The target was a polymerase beta nucleotidyltransferase domain-containing protein from Cyanophyceae.

Target sequence: MQDKILTIAELRELSLQLLKKIPYLKMLVLFGSRATGNTNANSDWDFAVLCDEEKYNLYVQDHPLALFAIPGILGEIFKINSDNIDIIELNHCSELIAHFVARDGKVLYENQADEFEKFK

Starting minibinder sequence: SLEPAAEQLKEILASMPPEQEVGKFILEMKSNVVREGDGYRAVVIHRARPIGETKYVYEVELDAGLLTEKEIYEYAREVIIKRRELIRKLKRQ

The predicted pose of the binder on its target:
């Protein structure tokens, strides 16, 4: 089954549910072809996540697979195929990837209104 | 403990479609995770065949045998990583 095409506004609305499933999430950013609009139904979904390190360190003690579970969580919430989802963790990414996220990214979720601006 | 680890593995496997198109292929996933004594037995198979054909041309079988708690987490990571590697390969074909 091909992924549904969702607008940025729809993704932002759905992203309001994320904190219940990913309580350590500070920011979620869509980047890559889906953020720039150069897509088709089979295009990958490139998401970048920024985590609260203290909350993550506590959470992972009981959930060692936490970061590995994120594609499934996003797939369920956005109604997209989780196998087409790539996750980049901004806490530990290359400068090149950070550049692409800053340049092309569309913020979907922030725990504070200026998280993406601070990232840039 | 063993039960929370097994539940986390099952949740991850449930998030994986049992069948889907990836590039020019049909990717299938089969799994069996069952309690056995003081541990769990797990088998996950990722396999792929060209669309419209019945013969599988790629297969990754992850048969863990009997797993303790720590081994369940290590196994789950391997299942996810091997699935991602296979999907990437299929998309490049």
């Amino acid at each position: 089954m091909q992924d549904k095409i969702l607008t940025i506004a729809e993704l932002r609305e759905l992203s309001l549910q994320l904190l219940k499933k990913i309580p350590y999430l500070k920011m979620l950013v869509l980047f890559g072809s889906r953020a720039t609009g150069n897509t088709n139904a089979n295009s990958d979904w490139d998401f970048a996540v920024l985590c609260d390190e203290e909350k993550y360190n506590l959470y992972v003690q009981d959930h060692p697979l936490a970061l590995f579970a994120i594609p499934g969580i996003l797939g369920e919430i956005f109604k997209i195929n989780s196998d087409n989802i790539d996750i980049i963790e901004l806490n530990h990414c290359s400068e090149l990837i950070a550049h692409f996220v800053a340049r092309d990214g569309k913020v979907l979720y922030e725990n504070q209104a200026d998280e993406f601006e601070k990232f840039k | 403990s063993l039960e929370p680890a097994a539940e986390q593995l099952k949740e991850i496997l449930a998030s994986m479609p049992p069948e889907q198109e990836v590039g020019k292929f049909i990717l299938e996933m089969k799994s069996n995770v069952v309690r056995e004594g003081d541990g769990y037995r797990a088998v996950v198979i990722h396999r792929a065949r060209p669309i419209g054909e019945t013969k599988y041309v790629y297969e990754v079988e992850l048969d863990a045998g009997l797993l303790t708690e720590k081994e369940i987490y290590e196994y789950a990571r391997e299942v996810i990583i091997k699935r991602r590697e296979l999907i990437r390969k299929l998309k490049r074909q």

All structures and outcomes described here were computed, and none was measured in an experiment.

The variant carrying I87K and K91Y was predicted to bind far worse than the starting design. Both positions lay in the binder's second helix, where Ile87 had rested against target Asp83 and Lys91 had formed a salt bridge with target Asp44. Tyrosine could not supply that positive charge, and lysine replaced a branched hydrocarbon with a flexible, charged chain. The variant could not be placed reliably on the target, and the effects of the two mutations could not be separated.

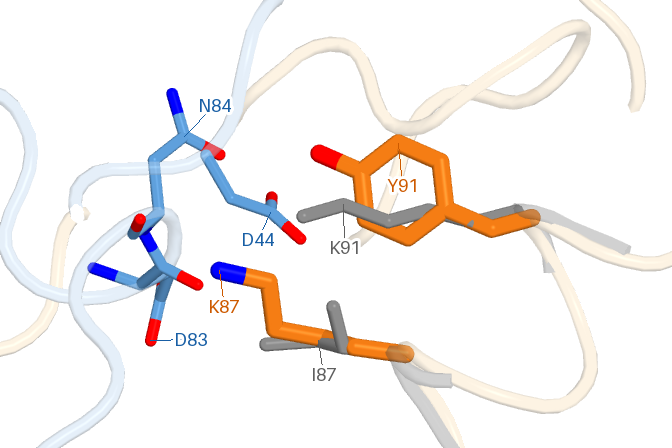
I87K and K91Y near target Asp44, Asp83 and Asn84, with the variant laid onto the earlier pose, old side chains in gray, new ones in orange and target residues in blue. Dashes in these pictures mark polar contacts in a single prediction; some don't hold up in repeat predictions, and the text doesn't count them.

S15K, in the binder's first helix, gave a better predicted binder. Ser15 had hydrogen-bonded through its backbone to target Ser82. Lys15 instead lay along Gly72 and Glu76 in a target helix and formed a salt bridge with Glu76, while binder Lys91 gained a hydrogen bond to target Asn84. The long lysine probably helped by covering the surface left open by a glycine and reaching an acid with its tip. This variant became the incumbent.

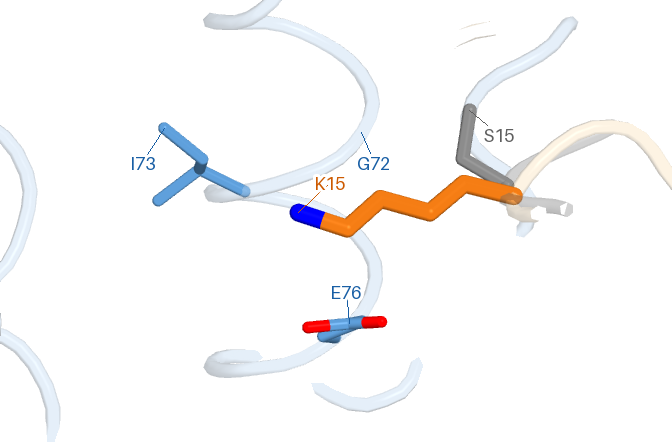
S15K beside target Gly72, Ile73 and Glu76.

With R77N, the design was predicted to bind much worse than the incumbent. Arg77, in the second helix, had leaned against target Phe68, and the model found no dependable arrangement for the asparagine variant. Arginine offers an aromatic ring both a long aliphatic stem and a flat, charged end, which the short amide of asparagine may have been unable to replace.

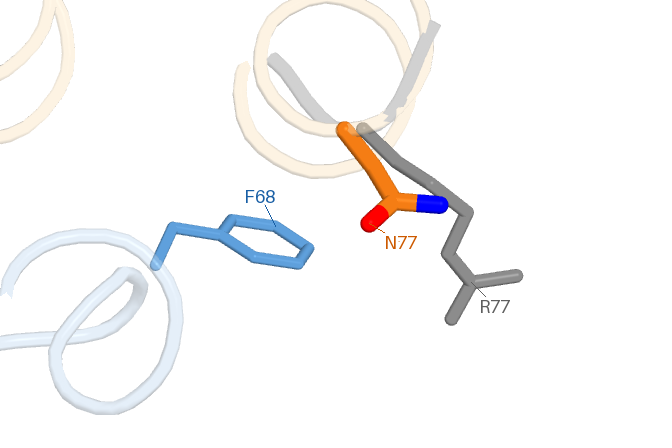
R77N near target Phe68, with the variant superimposed on the earlier pose.

Combining I87A with R88H in the second helix produced a far poorer predicted binder. Ile87 had touched target Asp83, and binder Arg88 had made salt bridges with target Asp44 and Asp86. The variant adopted a different pose, in which Ala87 had no consistent partner and His88 met the target's Ile88. Lost bulk at position 87 or lost charge at 88, histidine being mostly neutral, could each have contributed.

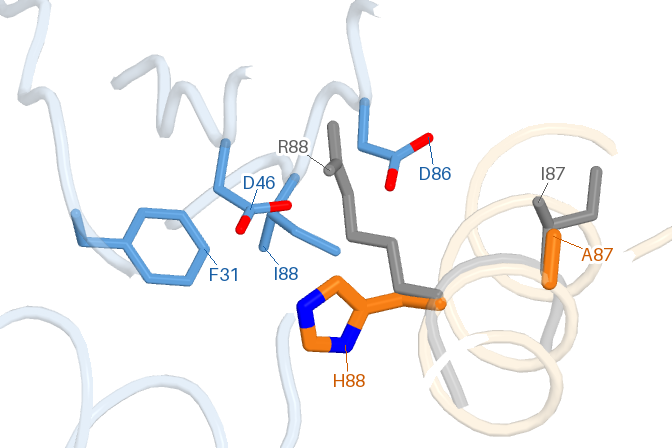
R88H and I87A with target Phe31, Asp46, Asp86 and Ile88, the old binder being laid onto the new pose.

The R77S variant was predicted to bind far worse. Ser77 still touched target Phe68, as Arg77 had, so the identity of the partner did not explain the decline. Taken with R77N, the result suggested that a short polar side chain was not enough here, and that the length or charge of arginine mattered.

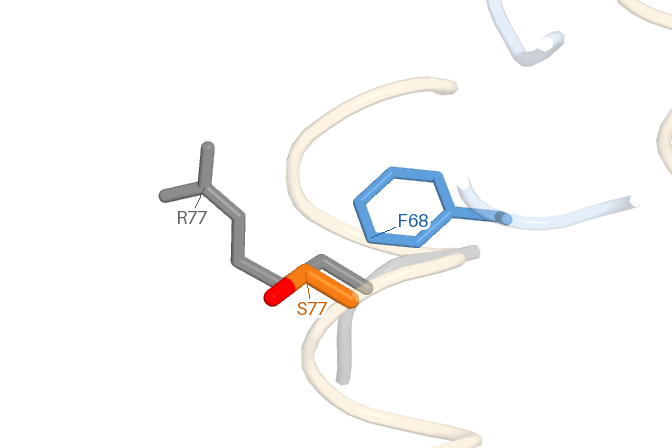
R77S next to target Phe68.

R83A, also in the second helix, yielded a much poorer predicted binder. Binder Arg83 had lain against target Asp83, a loop residue, and formed a salt bridge with it. Alanine had neither the reach nor the charge for that pairing, which plausibly explained why the variant could not be positioned with confidence.

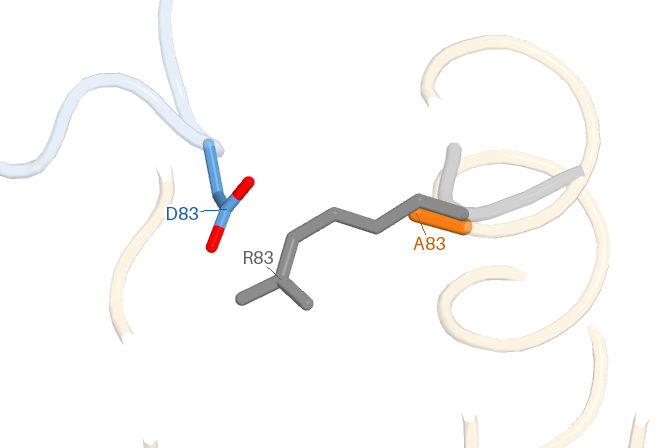
Binder mutation R83A near target Asp83, with the variant overlaid on the earlier pose.

The I80L variant was predicted to bind about as well as the incumbent. Leu80 sat against target Phe68 from the second helix, as Ile80 had, and binder Arg84 gained a salt bridge with target Asp44. The ring appeared to accept either of these equally sized hydrophobic neighbors. The added salt bridge brought no net advantage, and Ile80 was retained.

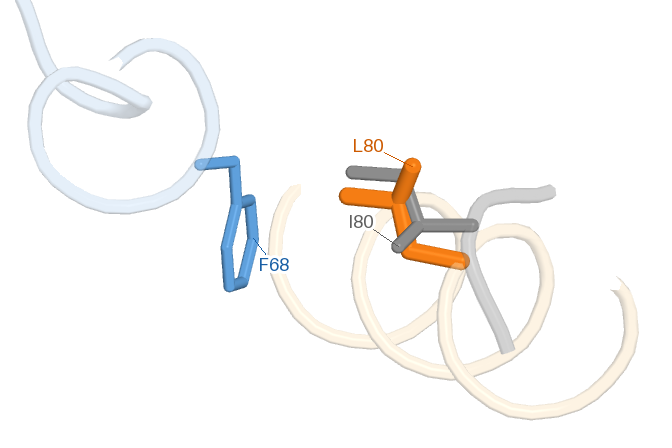
I80L beside target Phe68.

L67R, in a binder loop, was predicted to improve binding, although neither leucine nor arginine made a persistent contact with the target. Elsewhere, binder Gln8 gained a hydrogen bond to the backbone of target Asp62, and binder Glu69 came against target Pro64. Contacts from binder Ala5 to target Pro64 and from binder Lys91 to target Asn84 were lost. The benefit seemed indirect, perhaps a small adjustment of the binder or a more favorable charge near acidic target residues, but the contacts did not settle this. The variant, now carrying S15K and L67R, became the incumbent.

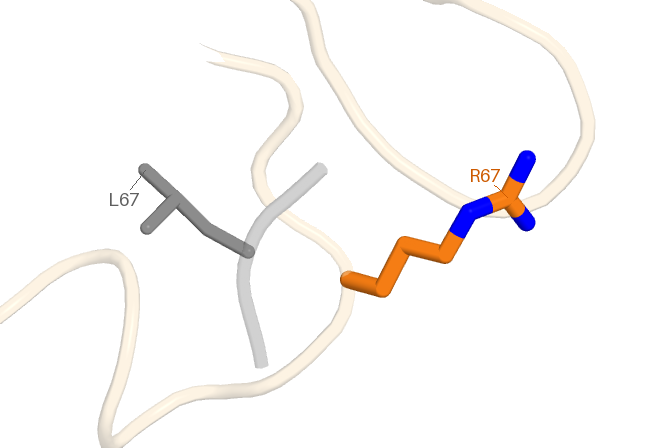
L67R, with no target residue close enough to be drawn.

Introducing R84N gave a far poorer predicted binder. From the second helix, Arg84 had formed a salt bridge with Asp86 on a target strand. Asparagine can donate hydrogen bonds but is short and uncharged, so it probably could not stand in for that ion pair. No reliable binding geometry emerged.

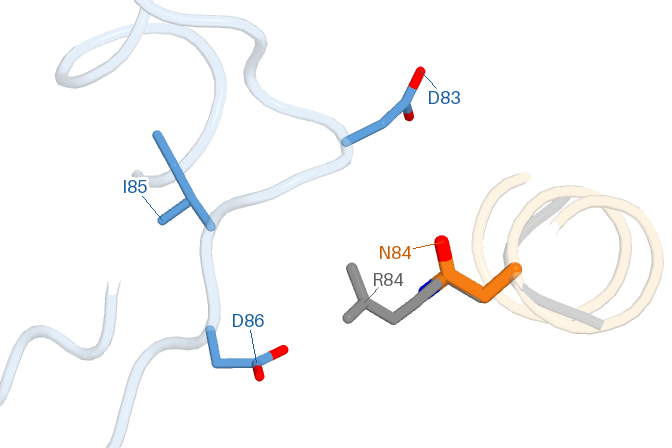
R84N near target Asp83, Ile85 and Asp86, with the variant placed on the earlier pose.

The R84A variant was also predicted to bind much worse. It removed the same salt bridge to target Asp86 and likewise left the binder's placement uncertain. That a polar and a nonpolar replacement fared alike pointed to the loss of arginine as the likely cause.

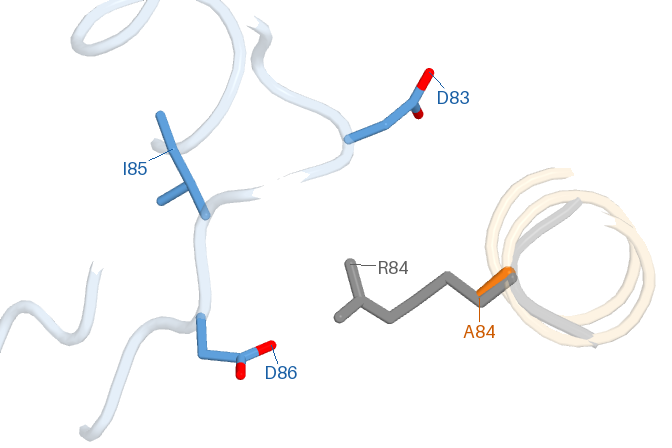
R84A near target Asp83, Ile85 and Asp86, with the variant laid over the earlier pose.

Together, A5P and Q20A were predicted to make binding far worse. Ala5, in the first helix, had only grazed target Pro64 and Leu65, whereas Gln20, in the first strand, had hydrogen-bonded to target Asn81 and Asp83. Alanine could not make those side-chain bonds, and proline might have disturbed the helix. The model did not settle on a trustworthy complex, and neither mutation was tried alone.

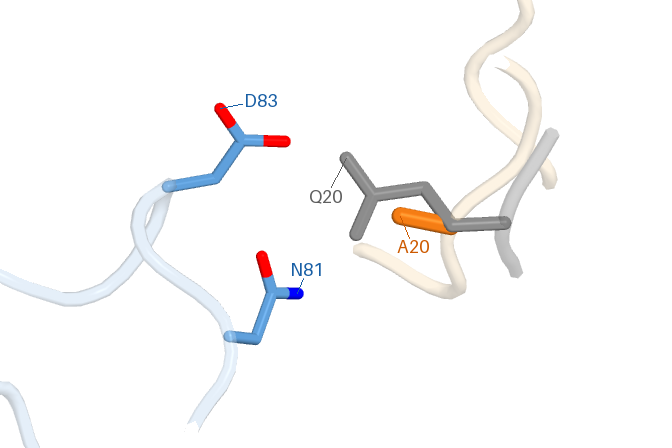
Q20A near target Asn81 and Asp83.

Y58E left predicted binding essentially unchanged. The position lay in the binder's fourth strand, and neither tyrosine nor glutamate engaged the target in a lasting way. Distance from the interface probably explained why so large a chemical change was tolerated. The mutation was not carried forward.

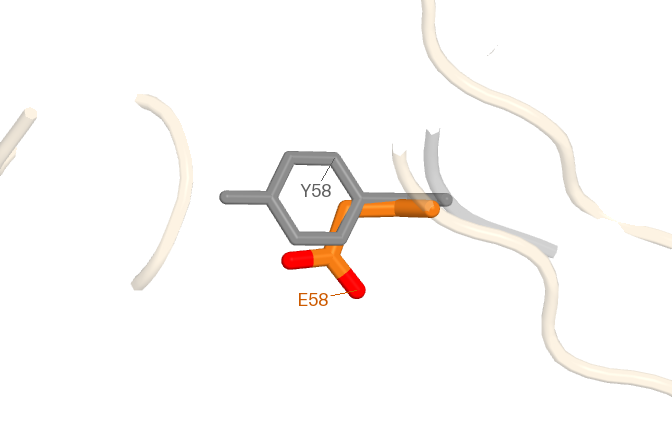
Y58E, with no target residue near enough to appear.

The variant with Q8M and R84K was a much poorer predicted binder. Gln8, in the first helix, had hydrogen-bonded to the backbone of target Asp62 and Leu65 while nestling against His63, Pro64 and Leu65. Arg84 had paired with target Asp86. Methionine lacked the amide for those hydrogen bonds, and lysine kept the charge but not the forked end of arginine. The variant's orientation on the target was unresolved, and with both mutations present it remained unknown whether lysine could serve at position 84.

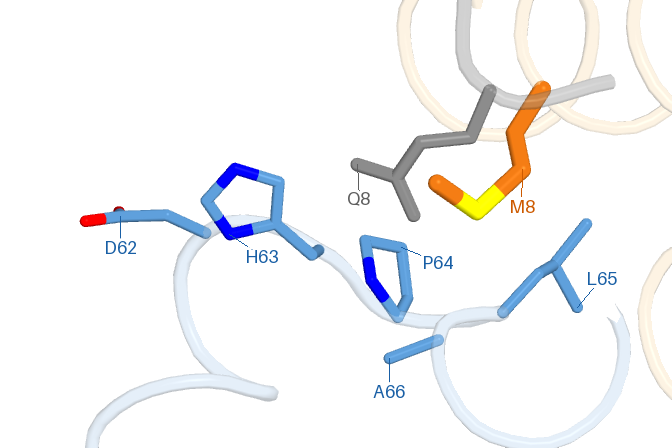
Q8M beside target Asp62, His63, Pro64, Leu65 and Ala66.

With I87V alone, the design was predicted to bind far worse. Ile87 had rested on target Asp83, and although valine is only one carbon smaller, the variant had no well-defined position on the target. This suggested that the contact required a certain reach, and it raised the possibility that position 87 had contributed to the earlier losses involving I87K and I87A.

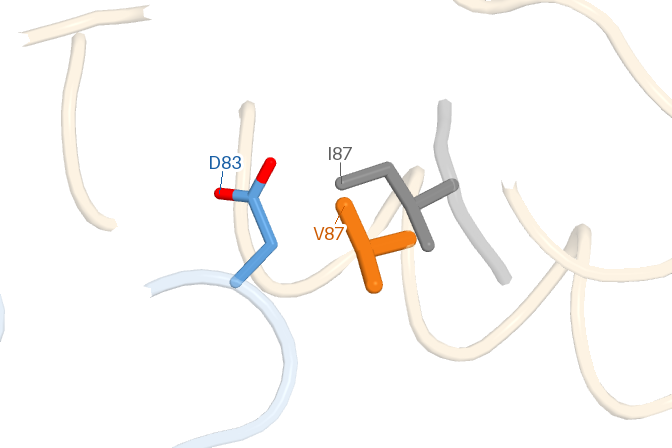
I87V next to target Asp83.

Pairing I80L with R83E resulted in a far poorer predicted binder, for which no credible complex was obtained. Ile80 had contacted target Phe68, and binder Arg83 had formed the salt bridge to target Asp83. Because I80L alone had been neutral in an earlier incumbent, R83E was the likelier cause. It put a negative charge where it would be expected to repel the aspartate.

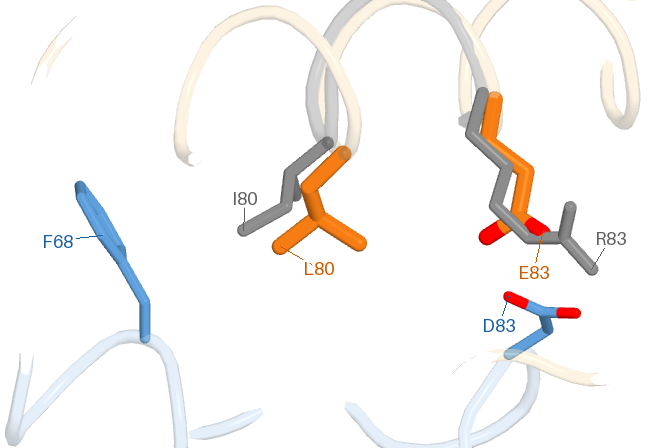
I80L and R83E near target Phe68 and Asp83, with the variant superimposed on the earlier pose.

The R83N variant was predicted to bind much worse as well, and its placement was again unreliable. Asparagine avoided the repulsion expected of glutamate but could not restore the salt bridge to target Asp83. The results with alanine, glutamate and asparagine were all consistent with a need for a long, positively charged side chain at binder position 83.

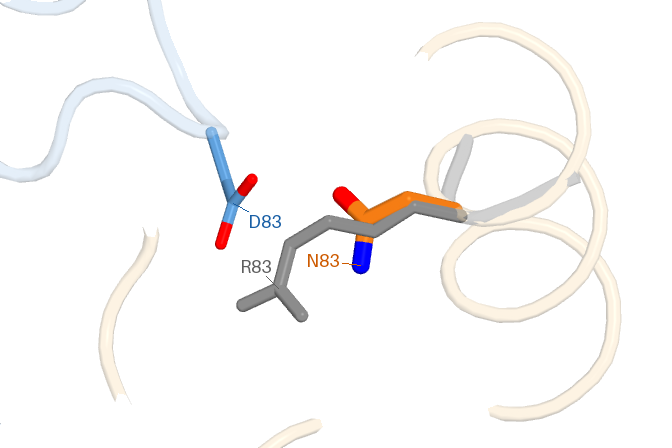
Binder mutation R83N near target Asp83, with the variant overlaid on the earlier pose.

E69Q and I87L, both in the second helix, together gave a better predicted binder. Each kept its predecessor's partner, Gln69 touching target Pro64 and Leu87 touching target Asp83. Binder Ala5 regained contact with target Pro64 and binder Pro17 met target Asp83, while the hydrogen bond from binder Gln8 to the backbone of target Asp62 was lost. Glutamine may have helped by removing a negative charge from a region that included target Asp62, and leucine, unlike valine, preserved the size of isoleucine. Neither mutation could be credited separately, and both were kept.

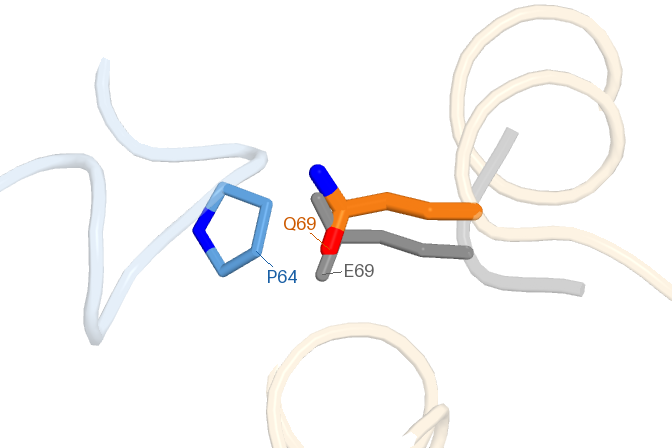
E69Q beside target Pro64.

That variant was the best design overall. It carried S15K, L67R, E69Q and I87L, had a confidently modelled interface, and was predicted to bind far better than the starting design.

Final sequence: SLEPAAEQLKEILAKMPPEQEVGKFILEMKSNVVREGDGYRAVVIHRARPIGETKYVYEVELDAGLRTQKEIYEYAREVIIKRRELLRKLKRQ

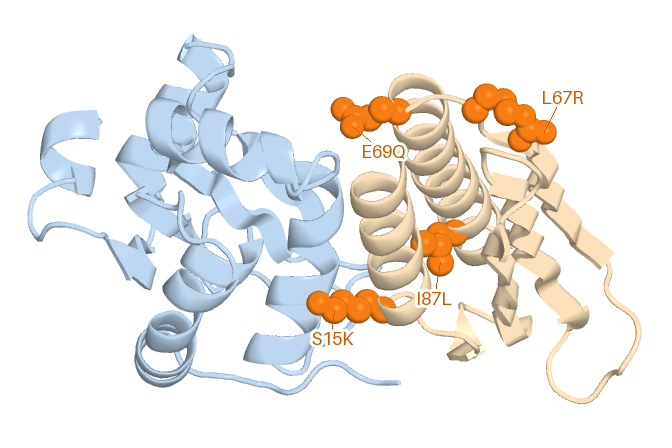
The final complex, with the target in pale blue, the binder in pale orange and the side chains that differ from the start as orange spheres.

The predictions favored a binder that met the target's acidic residues with long, positively charged side chains. Binder Arg83 paired with target Asp83 and binder Arg84 with target Asp86, and every single substitution at either position was predicted to bind far worse. Binder Lys15 added a favorable salt bridge to target Glu76. Beside target Asp83, binder position 87 suited a hydrophobic residue the size of isoleucine or leucine.

The predictions also favored covering the target's nonpolar patch of Pro64, Leu65 and Phe68. Binder Ile12, Tyr73 and Ala76 lay there but were never varied. Against Phe68, position 77 did best with arginine, and position 80 accepted isoleucine or leucine. Binder Gln8 and Gln20 supplied hydrogen bonds to the backbone of target Leu65 and to target Asn81 and Asp83, respectively, and seemed worth preserving, although they were altered only in double mutants. Gln69, whose own contribution was not isolated, and Arg67, which acted without steady contact, completed the preferred design. The changes to avoid, by these predictions, were short side chains at binder positions 77, 83 and 84, a negative charge facing target Asp83, and even a modest loss of bulk at position 87.